# Editing a nanobody against a Bacillota nuclease domain

A protein surface that mixes hydrophobic side chains, charged groups and exposed backbone poses a problem of compromise. A binder has to bury nonpolar surface without crowding it, and give partners to the polar groups it shuts away from water. Here that problem falls to a 115-residue nanobody, and the target is a Phage-Barnase-EndoU-ColicinE5/D-RelE like nuclease 2 domain-containing protein from Bacillota, possibly a single domain of it.

Target sequence: MDILPKKKKESATDPYTTANTMAALEFDANDVCEELKAITVKDYAETMFDDRNAAAPPFFVFYRNIQTKDVYIKVKIRDKATGKVFCVSFHFVRYPKPSPLPYEG

Starting nanobody: QVQLQESGGGLVQAGGSLRLSCAASGSNLSDMIQTWYRQAPGKQREWVATMFFNGVAVYASSVEGRFTLSRDNAKNTVYLQMNSLKPEDTAVYYCNLFDRIKSYWGQGTQVTVSS

Backbone model:
């Protein structure tokens, strides 16, 4: 599992970015991996598509509560050649998560 | 060393049915997310359907109501039942298994729907 590097400049003060969220939680990449392993179907929010590239693998969006804060998690399955999965986003929510989630019970 | 094999493809007339299988070894399907994709000649790969850990399934709008995912945990196999097939469903269908860290792909199975 890989965390995709940012390709555009992030604000150093914006708490709703992956880098700043990981810093606030004191998480490294292994900590993020452990959270991904803990995901259940109850955490699922939606499957997203790239409307401009229908062939691209979809993204799966989850929300998890971590250290009392809701965290938005978006993952992408890499092409079939590598089998790798990327965590594209792992950040505190800017707006309240949708409630209820589709399968939370 | 998770391995998987798709099967069940073939030639069918429009309006017909096929059932695709994705058989896995080396891990339990109940710990994985199972996704079907398809790719038609000259086109990009398209998401078809996903089954989550507990057997709940979601579908692309183009197949909803016609395709059904199911799982047999004893055989470690997921099935895609494809009904009311249309020529536009013609593609190589790929199974993907995701264990929250890695994903695994099969070789694909050809589905051809004649008019």
């Amino acid at each position: 599992m890989d965390i995709l590097p940012k390709k555009k400049k992030e604000s150093a003060t914006d708490p709703y970015t992956t880098a700043n969220t990981m810093a606030a939680l004191e998480f490294d990449a292994n900590d993020v991996c452990e959270e991904l392993k803990a995901i259940t179907v109850k955490d699922y929010a939606e499957t997203m598509f790239d409307d401009r590239n229908a062939a691209a693998p979809p993204f799966f969006v989850f929300y998890r509560n971590i250290q009392t804060k809701d965290v938005y998690i978006k993952v992408k399955i890499r092409d079939k050649a590598t089998g790798k999965v990327f965590c594209v986003s792992f950040h505190f929510v800017r707006y309240p998560k949708p409630s209820p989630l589709p399968y939370e019970g | 060393q998770v391995q998987l094999q798709e099967s069940g493809g073939g030639l069918v007339q429009a309006g017909g049915s096929l059932r695709l299988s994705c058989a896995a070894s080396g891990s339990n399907l109940s710990d994985m997310i199972q996704t079907w994709y398809r790719q038609a000649p000259g086109k990009q790969r398209e998401w078809v359907a996903t089954m989550f850990f507990n057997g709940v399934a979601v579908y692309a709008s183009s197949v909803e109501g016609r395709f059904t995912l199911s799982r047999d945990n004893a055989k470690n196999t997921v099935y895609l039942q494809m009904n009311s097939l249309k020529p536009e469903d013609t593609a190589v269908y790929y199974c993907n298994l995701f264990d929250r860290i890695k994903s695994y792909w099969g070789q694909g199975t050809q589905v051809t729907v004649s008019s």

All structures and outcomes here are computed, and none is measured. Residues are numbered sequentially along each chain, without an antibody numbering scheme. Each candidate is compared with the parent, the best design up to that point. The first parent is the starting nanobody, which cannot be placed reliably on the target.

## N54F/V56I/I101L

N54F/V56I/I101L gives a poorer predicted binder. The edits add hydrophobic bulk to CDR2 and rearrange the branching of a CDR3 side chain. Neither parent nor candidate settles into a dependable position, so contacts cannot explain the difference. The starting design stays the parent.

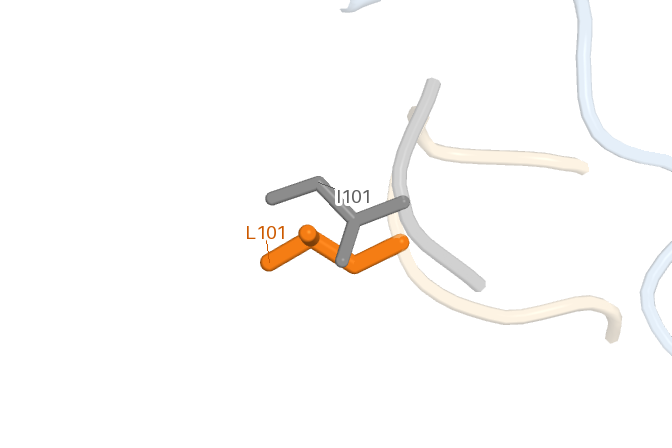
I101L, with the old binder laid onto the new pose and no target residue near enough to draw; close-ups show the old side chain in gray, the new one in orange and target residues in blue. Dashes in these pictures mark polar contacts in a single prediction; the text counts only contacts that most of the models share.

## I33F/F52I/V58N/I101V

With I33F/F52I/V58N/I101V, the modelled interaction gets stronger, and a defined complex appears. In CDR1, the binder's F33 lies against the target's strand residues F60 and F62, burying one aromatic ring among others. In CDR2, I52 meets target Y44 and Y103, while N58 grazes target Y44 and T47. CDR3's V101 rests on target K37, whose long side chain offers some nonpolar surface.

The aromatic contacts plausibly help anchor the nanobody, but no single edit can be credited. All four carry forward in the new parent.

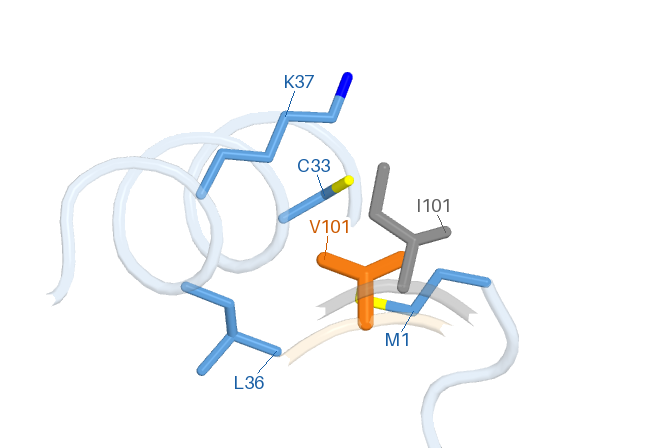
I101V beside target M1, C33, L36 and K37.

## F33L/T50I/R100Y/S103I

F33L/T50I/R100Y/S103I is predicted to impair binding severely, and the complex is no longer well defined. In the parent, the binder's F33 touches target F60 and F62, and T50 also touches F60. In CDR3, R100 and S103 hydrogen-bond to the backbone of target I39 and G83, respectively.

Isoleucine has no hydroxyl to replace serine's, tyrosine differs from arginine in shape and charge, and leucine lacks a flat ring. Any of these changes could contribute, and the parent is kept.

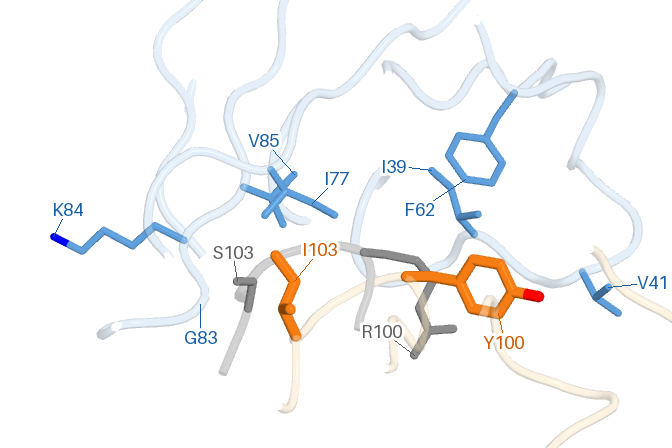
S103I and R100Y, with target I39, V41, F62, I77, G83, K84 and V85.

## F33W

F33W is expected to be a stronger binder. The larger CDR1 ring keeps target F60 and F62 and extends to V75 and I77, suggesting that the parent leaves hydrophobic space unfilled. Elsewhere, the binder's W47 gains target A56 and its I52 gains F62, although R100 no longer leans on target I39. This candidate becomes the parent.

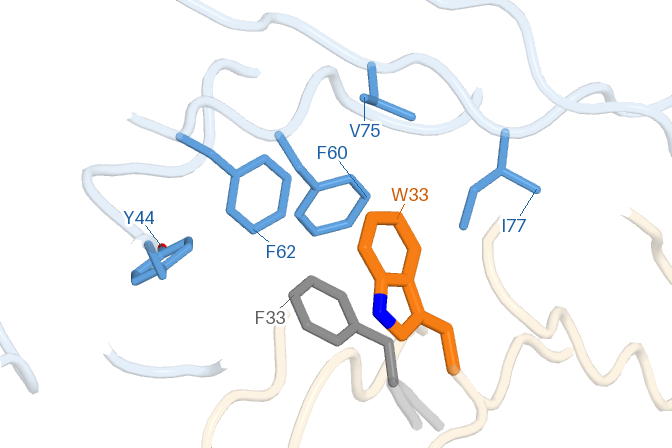
F33W among target Y44, F60, F62, V75 and I77.

## F53V/Y59E/F98Y/R100K

After F53V/Y59E/F98Y/R100K, the modelled interaction is much weaker. The binder's F53, in CDR2, spans target I39, T40, V41 and F62, whereas valine reaches only V41. In CDR3, Y98 keeps target V85 but loses I77, and K100 retains K37 and the hydrogen bond to I39's backbone but loses L36. E59 gives up a marginal contact with target F49.

Hydrophobic coverage shrinks in several places at once, which probably accounts for the decline. None of the edits is retained.

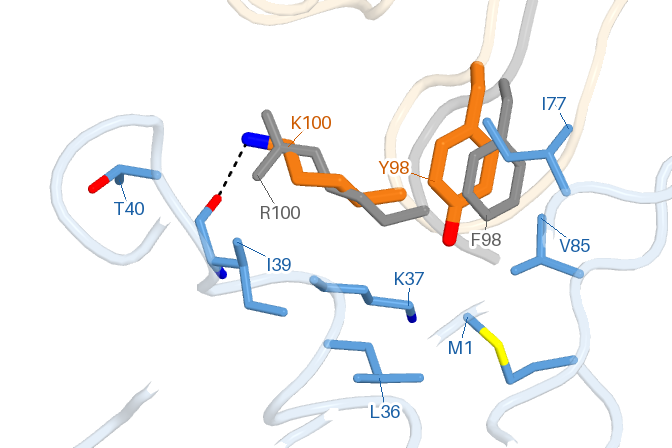
R100K and F98Y, with target M1, L36, K37, I39, T40, I77 and V85.

## R100V

R100V is inferior by the score. The binder's arginine lies along the target helix at L36 and K37 and donates a hydrogen bond to the backbone of I39. Valine is short and nonpolar, and touches only L36. In this parent it apparently gains nothing to offset the lost contacts, so arginine stays.

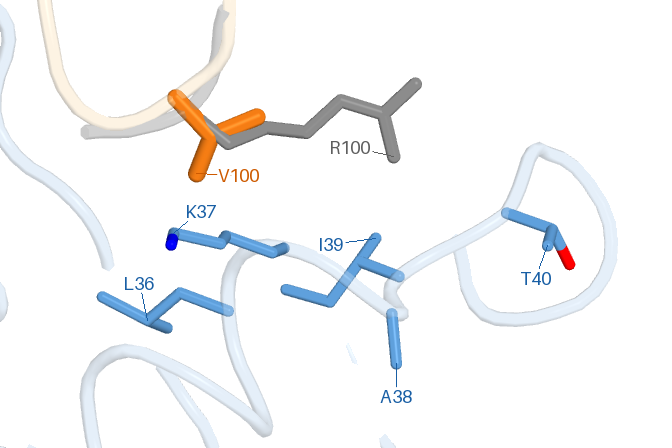
R100V next to target L36, K37, A38, I39 and T40.

## S103F

The edit S103F yields a poorer predicted binder. The binder's S103 hydrogen-bonds to the backbone of target G83 through both its side chain and its main chain. Phenylalanine spreads over G83, K84 and V85 but makes neither bond, and the binder's R100 loses target L36. Touching more residues seems a poor exchange for a close polar fit to this loop. The parent is unchanged.

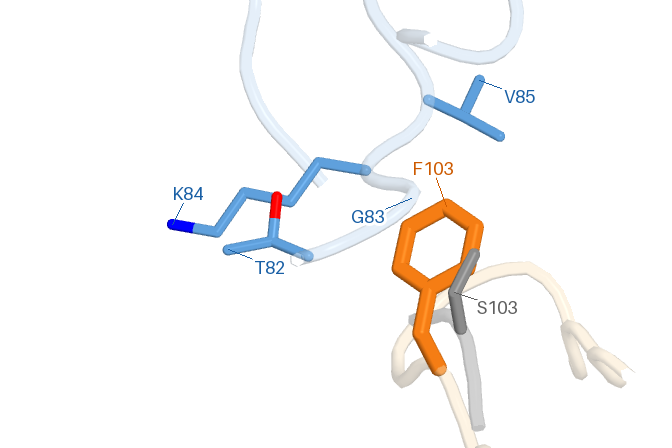
S103F against target T82, G83, K84 and V85.

## F53I/N96F/F98R

F53I/N96F/F98R is far inferior by the score, and its position on the target becomes uncertain. The edits remove the binder's F53 ring from target I39, T40, V41 and F62, and enlarge N96, which only brushes target I77. They also put a charge where F98 covers the nonpolar target residues I77 and V85. Burying that charge could be costly, though its effect cannot be separated from the others. The candidate is dropped.

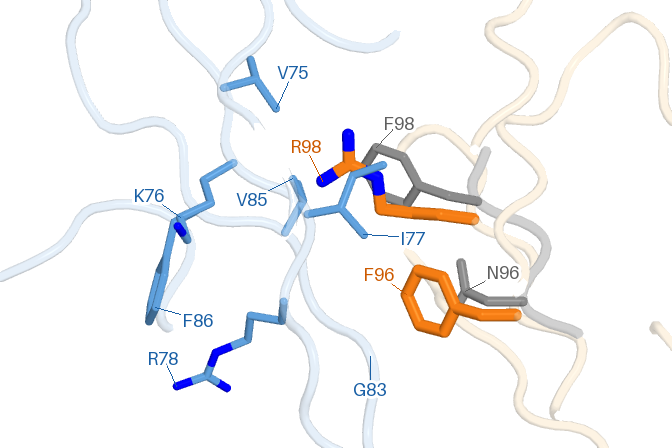
F98R and N96F, with the variant laid onto the earlier design's pose near target V75, K76, I77, R78, G83, V85 and F86.

## G55V

G55V is predicted to improve binding. The CDR2 glycine has no lasting contact with the target, while valine reaches target Y103. Burying a small hydrophobic group against that ring is a likely source of the gain, which comes even though the binder's W33 loses target F60. V55 carries forward in the new parent.

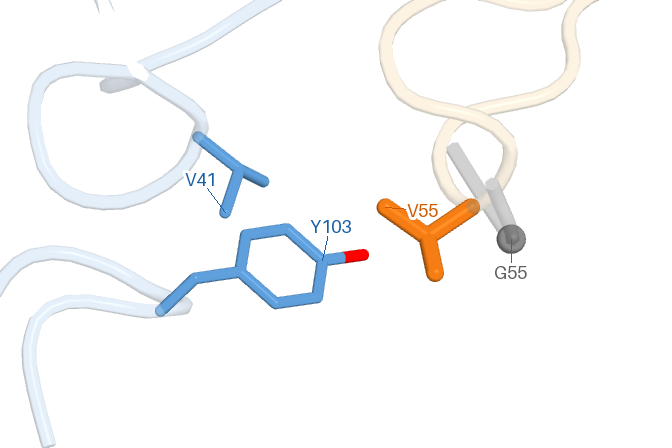
G55V with target V41 and Y103.

## D99S/R100V/K102D

The CDR3 combination D99S/R100V/K102D makes the modelled interaction stronger. The binder's V100 gives up arginine's hydrogen bond to target I39 but sits against both L36 and K37. S99 just reaches target V85, where aspartate had no stable contact, and position 102 stays clear of the target before and after.

R100V alone was unfavorable in an earlier parent, so its effect may depend on its surroundings. Perhaps the neighboring edits let the loop seat valine better, or perhaps they supply the benefit themselves. All three pass into the new parent.

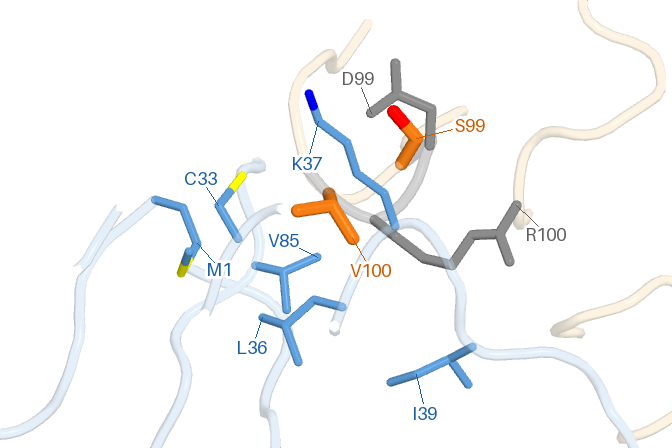
R100V and D99S, with target M1, C33, L36, K37, I39 and V85.

## W33F/F98A

W33F/F98A produces a better predicted binder. In this parent, the binder's W33 touches only target F62, and F98 covers I77 and V85. Afterward, A98 merely skims target G83, K84 and V85, while F33 contacts F60, V75, I77 and V85, taking over the surface F98 occupied.

CDR3 also gains contacts. S99 forms a backbone-to-backbone hydrogen bond with target V85, V101 makes a backbone hydrogen bond to K84, and V100 reaches C33. Tryptophan was favored while F98 was present, so a reasonable inference is that positions 33 and 98 share space, and that trimming both lets CDR3 approach more closely. The pair is adopted into the parent.

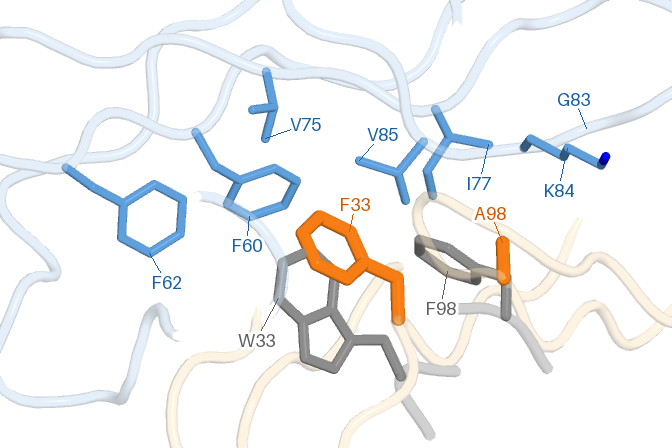
W33F and F98A, with target F60, F62, V75, I77, G83, K84 and V85.

## S103G

S103G leaves predicted binding about the same. The binder loses serine's hydrogen bonds to the backbone of target T82 and G83, and glycine only grazes that loop. Meanwhile, the binder's N96 bonds to G83's backbone, A98 settles against target K84, and Y37 meets target D79. These gains may offset the loss. With no clear advantage to glycine, the parent keeps serine.

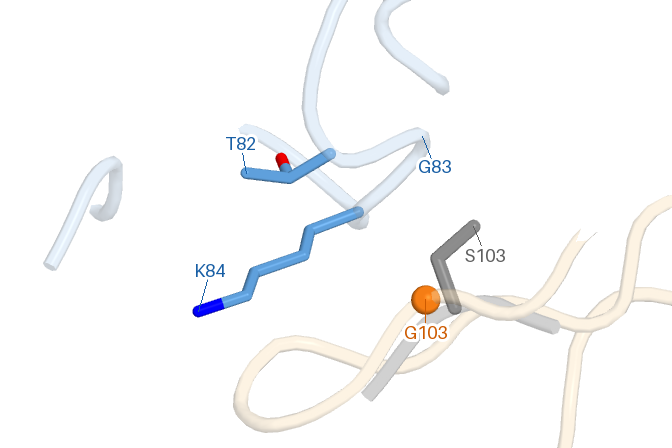
S103G beside target T82, G83 and K84.

## T50G/I52Y/F53W/N96L

The candidate T50G/I52Y/F53W/N96L is expected to be a much weaker binder. Its G50 loses threonine's contact with target F60, and Y52 reaches only F62, where isoleucine also touched Y44 and F60. W53 contacts the same residues as phenylalanine, and L96 rests on target G83.

The binder's Y37, V55 and V56 gain contacts, but F33 loses target V75, and the backbone hydrogen bonds from S99 and V101 disappear. Reshaping CDR2 may have shifted the whole interface. The parent stands.

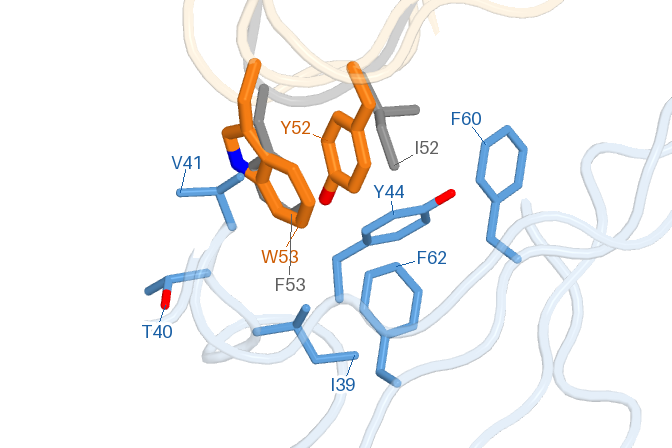
F53W and I52Y, with target I39, T40, V41, Y44, F60 and F62.

## D31K

With D31K, the modelled interaction is essentially unchanged. The CDR1 aspartate has no persistent contact, and lysine only just reaches target K37. The charge reversal probably matters little because the side chain remains largely in solvent. It is not carried forward.

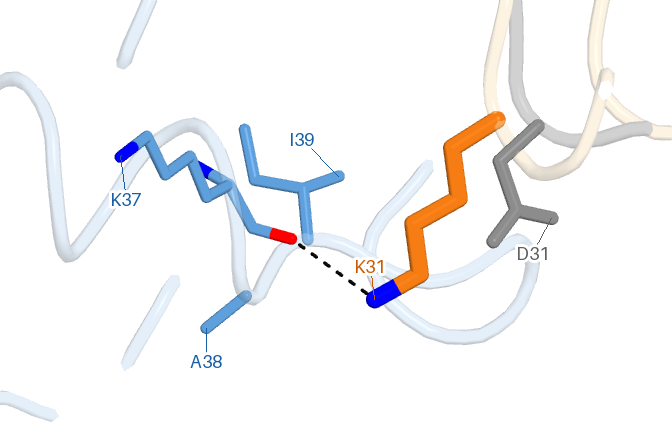
D31K near target K37, A38 and I39.

## M32Y

M32Y is about level with the parent by the score. Neither methionine nor tyrosine at this CDR1 position holds a contact with the target, so the ring appears to have nothing to engage. Methionine stays.

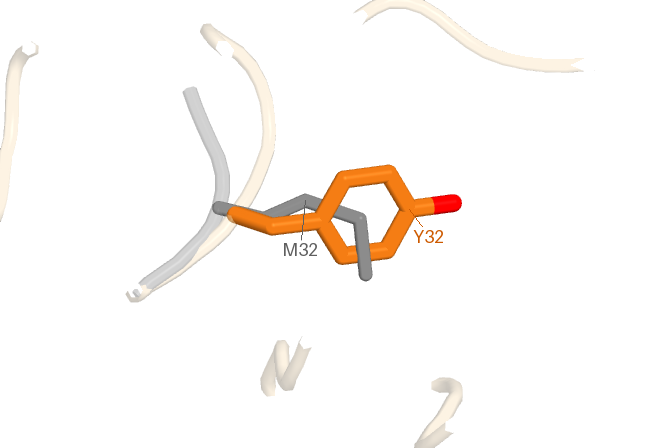
M32Y, with no target residue close enough to draw.

## F53L/V56S/S99D/D102E

F53L/V56S/S99D/D102E is predicted to impair binding greatly. The binder's L53 loses target I39, and S56 keeps target Y103 but loses Y44. D99 lacks the backbone hydrogen bond to target V85, and E102 loses a faint contact with K84.

V100 also leaves target C33, and V101 loses its bond to K84. New contacts from the binder's M32, V55 and V100, to target I39, V41 and M1 respectively, apparently cannot make up for losses in both CDR2 and CDR3. The parent is retained.

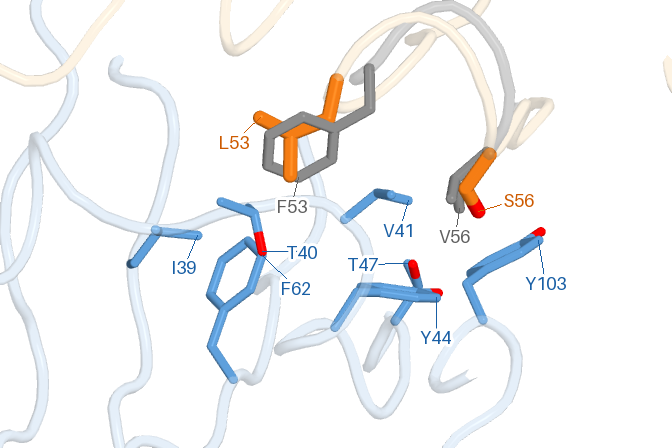
F53L and V56S, with target I39, T40, V41, Y44, T47, F62 and Y103.

## The resulting design

The best design is the one produced by W33F/F98A. It is a far better predicted binder than the start, with a confidently modelled interface, and carries I33F/F52I/G55V/V58N/F98A/D99S/R100V/I101V/K102D.

Final nanobody: QVQLQESGGGLVQAGGSLRLSCAASGSNLSDMFQTWYRQAPGKQREWVATMIFNVVANYASSVEGRFTLSRDNAKNTVYLQMNSLKPEDTAVYYCNLASVVDSYWGQGTQVTVSS

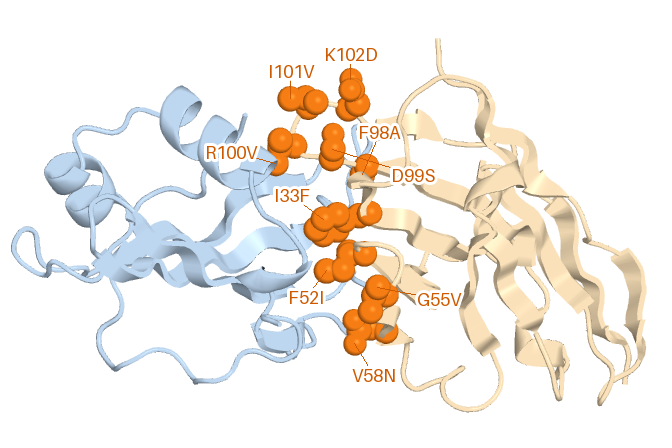
The final complex, with the target in pale blue, the binder in pale orange and side chains that differ from the start as orange spheres.

## What this target wants from a binder

The predictions favor an aromatic residue at binder position 33, over the target's hydrophobic patch of F60, V75, I77 and V85. Its size is best chosen together with position 98, and phenylalanine with alanine is the best pairing tried.

In CDR2, they favor nonpolar coverage: I52 against target Y44, F60 and F62, F53 across I39, T40, V41 and F62, and valines at 55 and 56 against Y103. Every candidate replacing F53 fares much worse, though each carries other edits too. At the edges, binder T50 meets target F60, N58 hydrogen-bonds to target T47, and the framework's W47 covers target F49 and A56 through P58, with R45 bonding to D79's backbone.

In CDR3, the predictions favor compact residues that allow backbone hydrogen bonds, as S99 and V101 make with target V85 and K84. V100 suits the target helix at C33, L36 and K37 in this edited loop, although it is unfavorable as a lone change in an earlier one. Position 103 does best with serine or glycine beside target T82 and G83.

The predictions argue against a bulky hydrophobic group at binder position 103, and against combinations that thin CDR2's hydrophobic contacts or break CDR3's backbone bonds. The edits tried at positions 31 and 32, which lie largely outside the interface, offer no predicted gain.